Biochemist: This site on a putative acetyltransferase from Weissella mixes acidic side chains, small hydrophobic patches and exposed backbone. How can a 75-residue minibinder cover the greasy parts while satisfying the polar groups beside them?

The target is: MTLYIKDEQGISKTYEDAKIIRQEVFINEQQIPAELEFDNQENNRVHYVGYQVDNAGESVPATTARIHEQHDNWHIERVATVKDLRGNGFAKQLLTKIIQDAREKDISVVALGAQLHATGFYEELGFVQQGDVFMDAGIEHITMTLHI

The starting binder is: GEADLRAKIRQLNALIKDYLNGNRTPAAARKIEANYEEFFRLWREVMAEKGKVSDETKALLKELADLLPKWREAQ

Structural biologist: It approaches with its second and third helices. Every structure and every effect on binding here is computed, and none is measured. Each trial starts from the best design so far and is compared with it.

Biochemist: The first trial is P69N, in the binder's third helix, where Pro69 makes no steady contact with the target. Should it be avoided?

Structural biologist: No, it boosts predicted binding and is carried forward. Asn69 only grazes the target's Asp39 and Gln41, but binder Lys58 now meets target Glu35, and binder Ala65 meets target Leu36. Removing a proline may let the helix settle against the site.

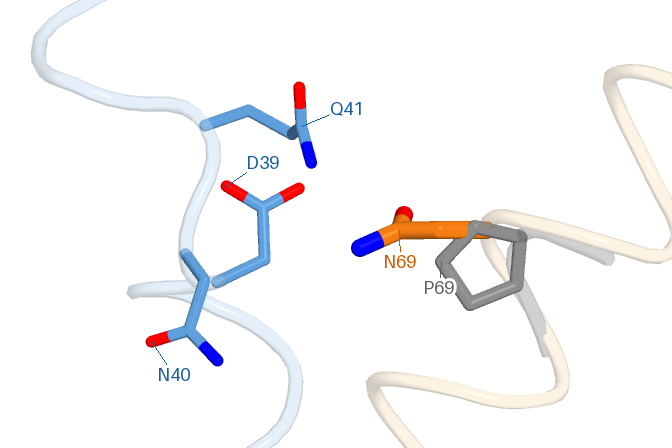
P69N near target Asp39, Asn40 and Gln41, with the old side chain gray, the new one orange and target residues blue. In every panel, a dashed line is a polar contact in that particular model; some don't hold up in repeat predictions, and the text doesn't count them.

Biochemist: Arg44, in the binder's second helix, hydrogen-bonds to the backbone of target Gln30 and Ala137 and rests against Gln31. How would binding shift with R44Q?

Structural biologist: It would likely weaken, so Arg44 stays. Gln44 hydrogen-bonds to target Gln31 but loses both backbone partners, and binder Phe39 and Phe40 leave target Pro33. Glutamine probably lacks the reach and the donors to tie those two stretches of backbone together.

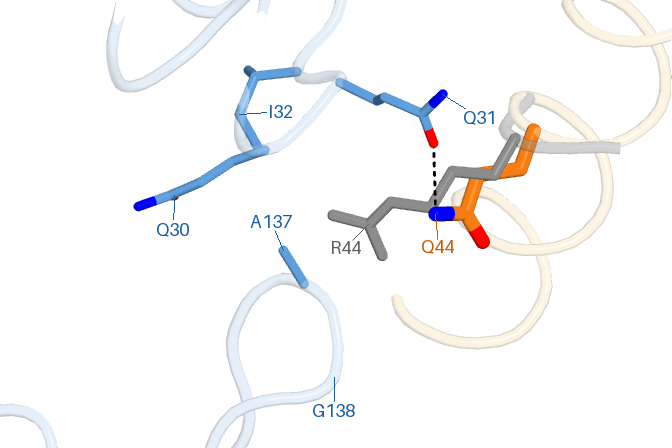
R44Q with target Gln30, Gln31, Ala137 and Gly138.

Biochemist: Binder Glu37, on the same helix, lies against target Met135, Asp136 and Ala137, and hydrogen-bonds to the backbone of Ala137 and Gly138. It also puts its negative charge near Asp136. What would you anticipate from E37Y?

Structural biologist: A predicted decline, so Glu37 remains. Tyr37 touches target Met135 and Gly138 without the backbone hydrogen bonds, and binder Arg44 loses its bond to Gln30. Those bonds seem to be worth more than relief from the charge repulsion.

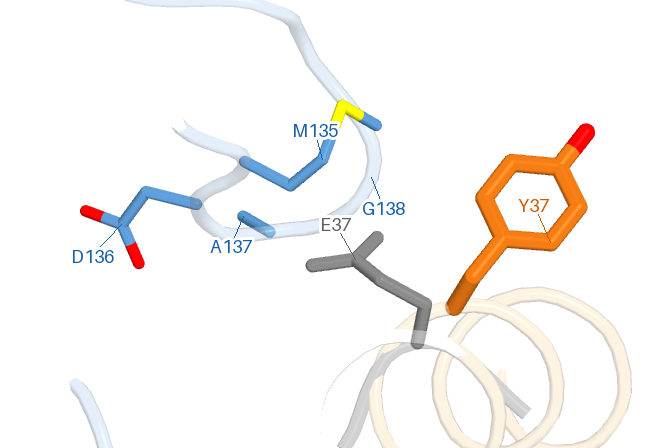
E37Y beside target Met135, Asp136, Ala137 and Gly138.

Biochemist: Binder Phe39 sits against target Pro33 and Leu36. Give a verdict on F39W: tighter, looser or the same?

Structural biologist: Much looser in the prediction, and it is dropped. Trp39 touches the same residues, but binder Phe40 loses Pro33, and Arg44 loses its backbone bonds to the target. The larger ring may push its neighbours out of position.

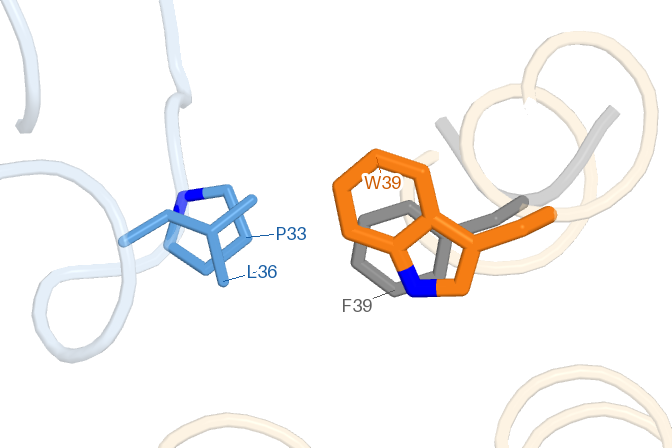
F39W against target Pro33 and Leu36.

Biochemist: Next is Y36K+F39M+F40Y. Binder Tyr36 touches and hydrogen-bonds to target Asp136, Phe39 has the contacts just described, and Phe40 covers target Ile32, Pro33 and Ala137. Is binding gained or reduced?

Structural biologist: Gained, by prediction, and this becomes the best design so far. Lys36 forms a salt bridge with Asp136, and Met39 keeps only target Leu36. Tyr40 retains the phenylalanine's partners and adds Leu36, which binder Leu68 no longer touches. Charge pairing and broader ring contact could both help, but the changes arrive together, so none can take the credit.

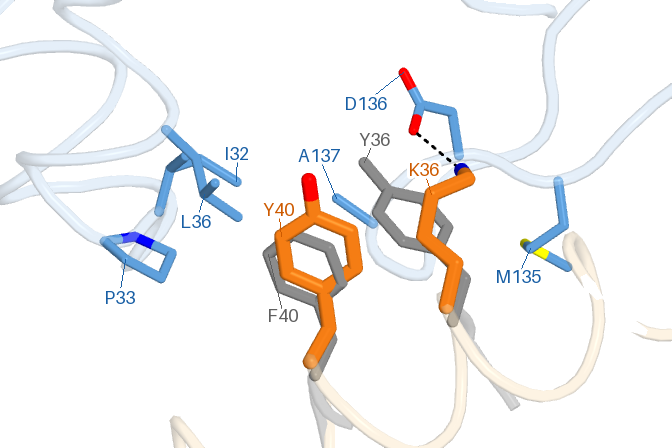
F40Y and Y36K with target Ile32, Pro33, Leu36, Asp136 and Ala137.

Biochemist: Binder Lys36 now has that salt bridge to target Asp136. How would you characterise K36I?

Structural biologist: Unfavourable: modelled binding suffers, and lysine stays. Ile36 has no steady contact with the target. A branched hydrophobic side chain may be a poor neighbour for this acidic loop, though the trial cannot separate that from losing the salt bridge.

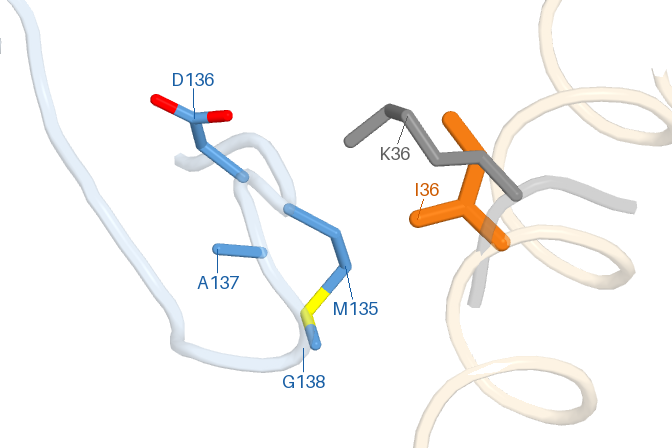
K36I near target Met135, Asp136 and Ala137.

Biochemist: Back to binder Glu37, with its hydrogen bonds to the backbone of target Ala137 and Gly138. Should E37V be avoided?

Structural biologist: Yes, predicted binding drops, so it is set aside. Val37 hardly reaches those residues, and its side chain cannot hydrogen-bond. As with tyrosine, the likely cost is losing a carboxylate that suits the loop's backbone.

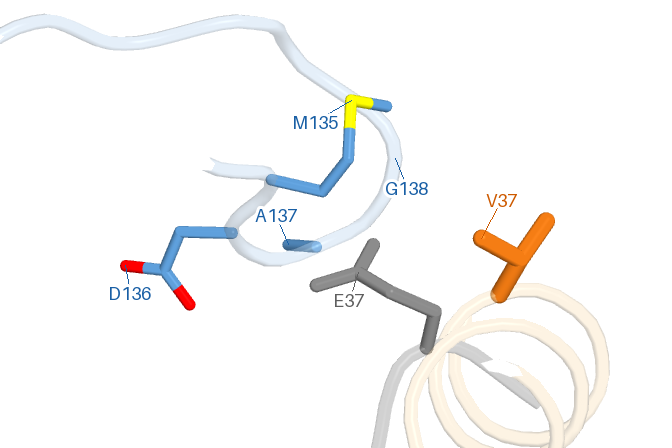
E37V facing target Met135, Asp136, Ala137 and Gly138.

Biochemist: Besides Glu37 on that loop, binder Leu61 in the third helix contacts target Pro33, Glu35 and Leu36, and Ala65 touches Leu36. How would binding shift with E37Q+L61V+A65D?

Structural biologist: It would likely weaken sharply, and the set is rejected. The binder cannot be placed with confidence, so there are no new contacts to interpret. Shortening a leucine, putting a charge against a hydrophobic residue and neutralising the glutamate could each contribute.

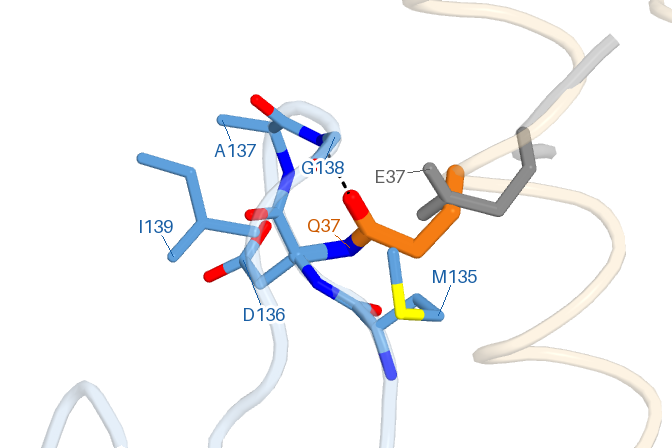
E37Q with target Met135, Asp136, Ala137 and Gly138.

Biochemist: What would you anticipate from K36S, again replacing the binder lysine that pairs with target Asp136?

Structural biologist: Essentially no change in predicted binding, and Lys36 is retained. Ser36 makes no steady contact, so the salt bridge appears dispensable. Isoleucine's penalty may therefore come from its shape or greasiness, since the contacts alone do not distinguish it from serine.

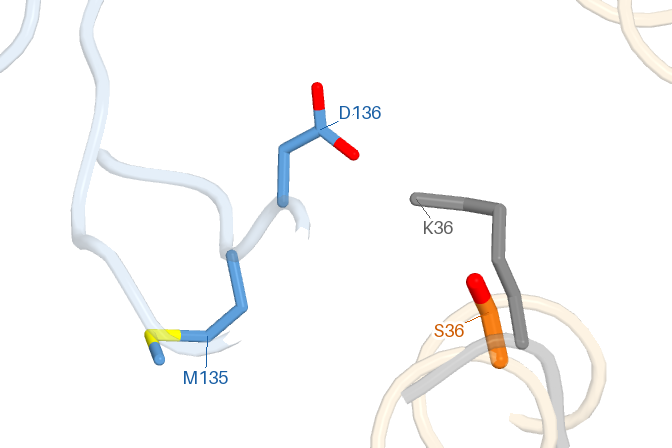
K36S near target Met135 and Asp136.

Biochemist: Lys62, in the binder's third helix, lies against target Glu35. Is K62L tighter, looser or the same?

Structural biologist: Looser, as computed, so it is not kept. Leu62 still touches Glu35, and binder Asn69 gains a hydrogen bond to target Asn40. A positive charge near the glutamate may be useful, even though the lysine shows no salt bridge.

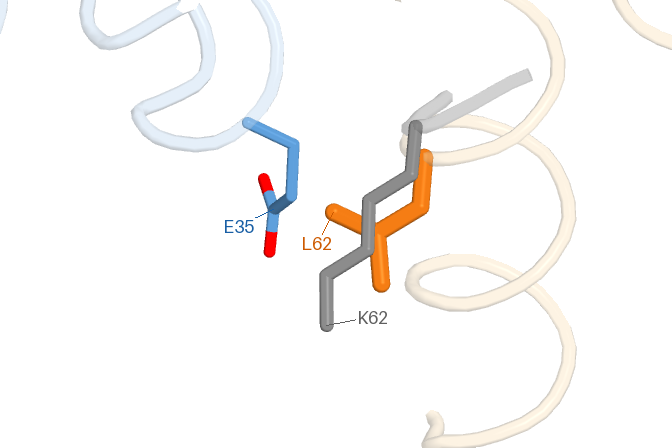
K62L beside target Glu35.

Biochemist: Binder Tyr40 covers target Ile32, Pro33, Leu36 and Ala137. Binder Asp66 hydrogen-bonds to target Asn40, and Asn69 brushes target Asp39 and Gln41. Is binding gained or reduced with Y40M+D66S+N69L?

Structural biologist: Greatly reduced in the model, and none of the changes is kept. Met40 loses target Leu36, Ser66 has no steady partner, and Leu69 settles against Asp39 and Gln41. Losing the ring, losing the hydrogen bond and setting a greasy group on polar residues are all plausible costs.

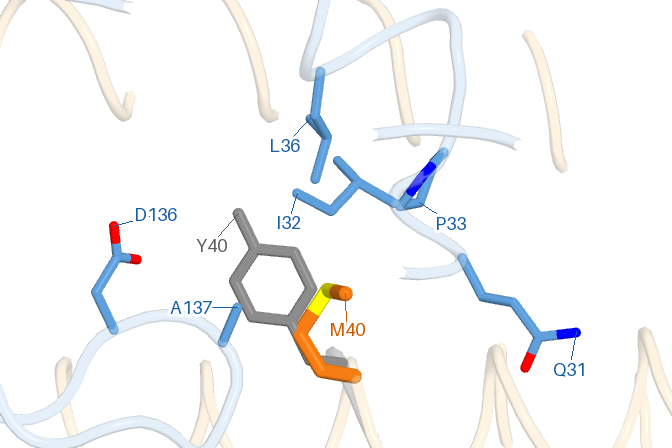
Y40M with target Ile32, Pro33, Leu36 and Ala137.

Biochemist: Characterise Y40I on its own, replacing the binder ring that spans that same hydrophobic patch.

Structural biologist: Strongly unfavourable for predicted binding, so Tyr40 stays. Ile40 keeps only target Ala137. Binder Lys58 loses Glu35 and Leu61 loses Leu36, and a new salt bridge from binder Arg72 to target Asp39 does not compensate. Hydrophobicity alone seems insufficient here, and the patch probably needs the breadth of a ring.

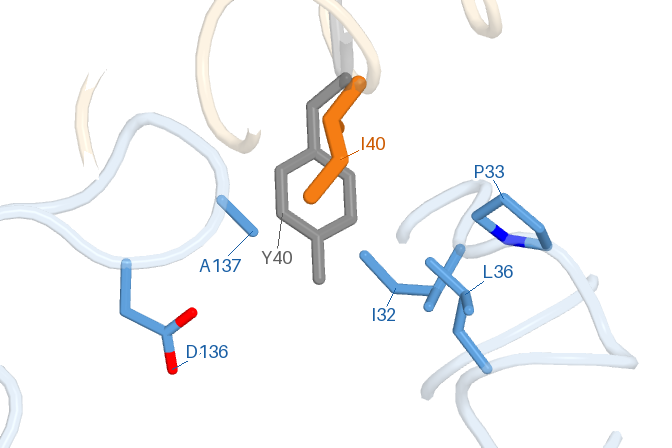
Y40I with target Ile32, Pro33, Leu36 and Ala137.

Biochemist: Binder Glu37 and Arg44 both hydrogen-bond to target backbone, and binder Glu73 hydrogen-bonds to target Gln70. Should E37Y+R44Y+E73K be avoided?

Structural biologist: Yes, computed binding falls steeply, and the set is discarded. Tyr37 touches only target Met135. Tyr44 keeps Gln31 and the backbone bond to Ala137 but loses Gln30, while Lys73 just skims target His68. The binder's Lys36 salt bridge and Tyr40's contact with Ile32 also disappear. E37Y is unfavourable alone in the earlier design, but its share here is unknown.

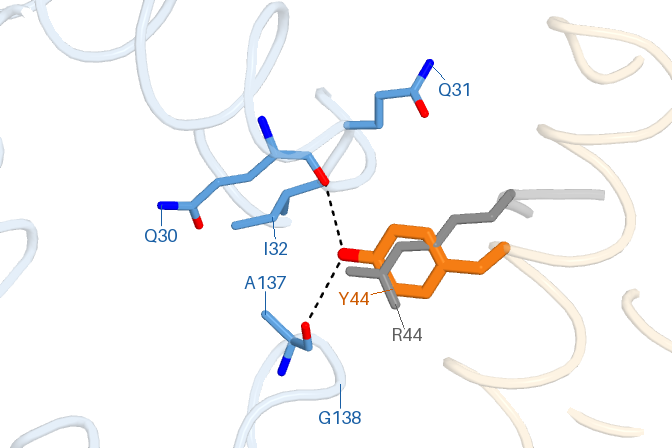
R44Y with target Gln30, Gln31, Ala137 and Gly138.

Biochemist: How would binding shift with E37I+L64M+E73D? Binder Glu37 holds the loop at target Ala137 and Gly138, Leu64 touches target Leu36, and Glu73 bonds to target Gln70.

Structural biologist: It would likely weaken a great deal, so the best design so far stands. Ile37 contacts only Gly138, Met64 keeps Leu36, and the shorter Asp73 has no steady partner. Binder Tyr40 also loses target Ile32. The missing hydrogen bonds are a reasonable explanation, though no single change is isolated.

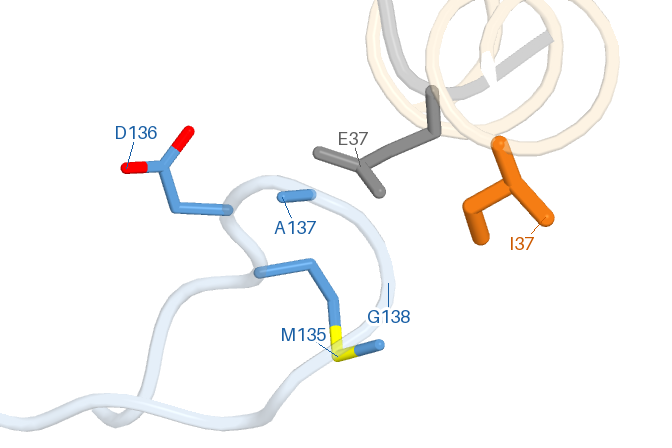
E37I beside target Met135, Asp136, Ala137 and Gly138.

Biochemist: What would you anticipate from E37F+Y40L+K62Y? That replaces the binder's glutamate on the loop backbone, its ring on the hydrophobic patch and its lysine against target Glu35.

Structural biologist: A large predicted decline, and it is not adopted. The binder shifts position, with Phe37 touching only target Gly138, Leu40 keeping Pro33 and Ala137, and Tyr62 resting on Glu35. Binder Arg44 loses its bond to Ala137, and Lys58 leaves Glu35. Disturbing several anchors at once probably unseats the binder.

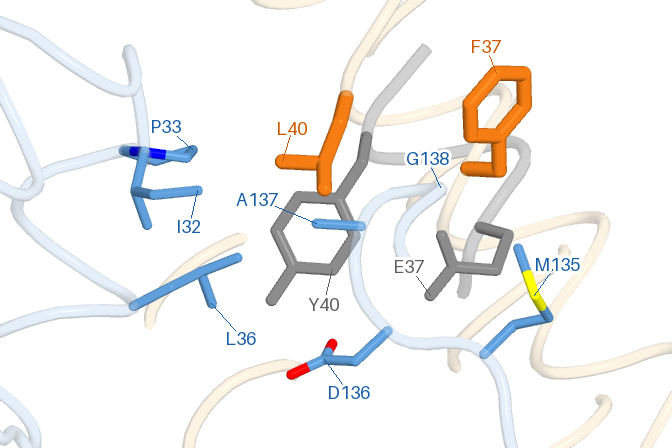
Y40L and E37F with target Ile32, Pro33, Leu36, Ala137 and Gly138.

Biochemist: And K62Y alone, where the binder's lysine meets target Glu35: tighter, looser or the same?

Structural biologist: Looser in the prediction, so Lys62 stays. Like leucine, tyrosine keeps the contact with Glu35 but removes the positive charge. Together they suggest that charge matters more here than simply covering the surface.

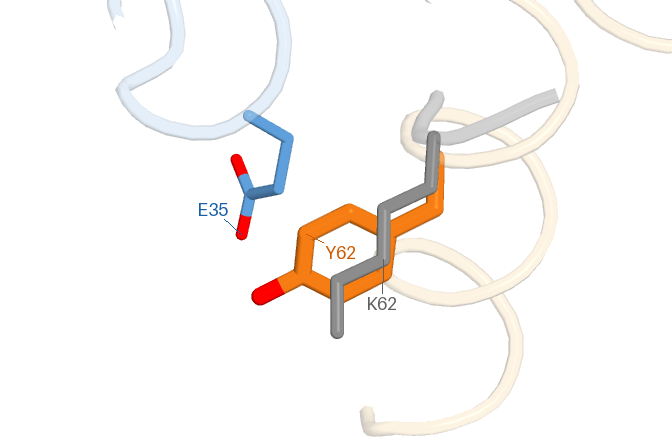
K62Y beside target Glu35.

Biochemist: Which design is best overall?

Structural biologist: The one carrying P69N+Y36K+F39M+F40Y. It is predicted to bind far better than the start, with a confidently modelled interface.

Its sequence is: GEADLRAKIRQLNALIKDYLNGNRTPAAARKIEANKEEMYRLWREVMAEKGKVSDETKALLKELADLLNKWREAQ

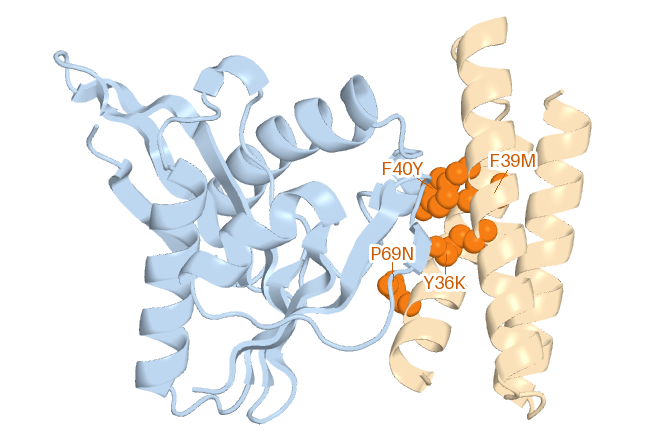
The final complex, with the target pale blue, the binder pale orange and side chains that differ from the start as orange spheres.

Biochemist: So what does this target want from a binder?

Structural biologist: The predictions favour a broad aromatic ring at binder position 40, covering target Ile32, Pro33, Leu36 and Ala137. Around it they favour side chains that hydrogen-bond to target backbone: Glu37 to Ala137 and Gly138, and Arg44 to Gln30 and Ala137. Binder Trp43 adds a backbone bond to Gln31, though no trial tests it.

Binder Met39, Leu61, Leu64 and Ala65 give target Leu36 nonpolar surroundings, and lysine at 62 suits target Glu35. At the edge, binder Asp66 and Glu73 bond to target Asn40 and Gln70, but their individual worth is unresolved. Position 36 accepts lysine or serine, and asparagine is preferred to proline at 69.

The predictions argue against isoleucine at binder position 36, tryptophan at 39, a smaller aliphatic residue at 40, glutamine at 44, and leucine or tyrosine at 62. They also discourage trading Glu37 for a hydrophobic or aromatic residue, even though it sits beside another negative charge.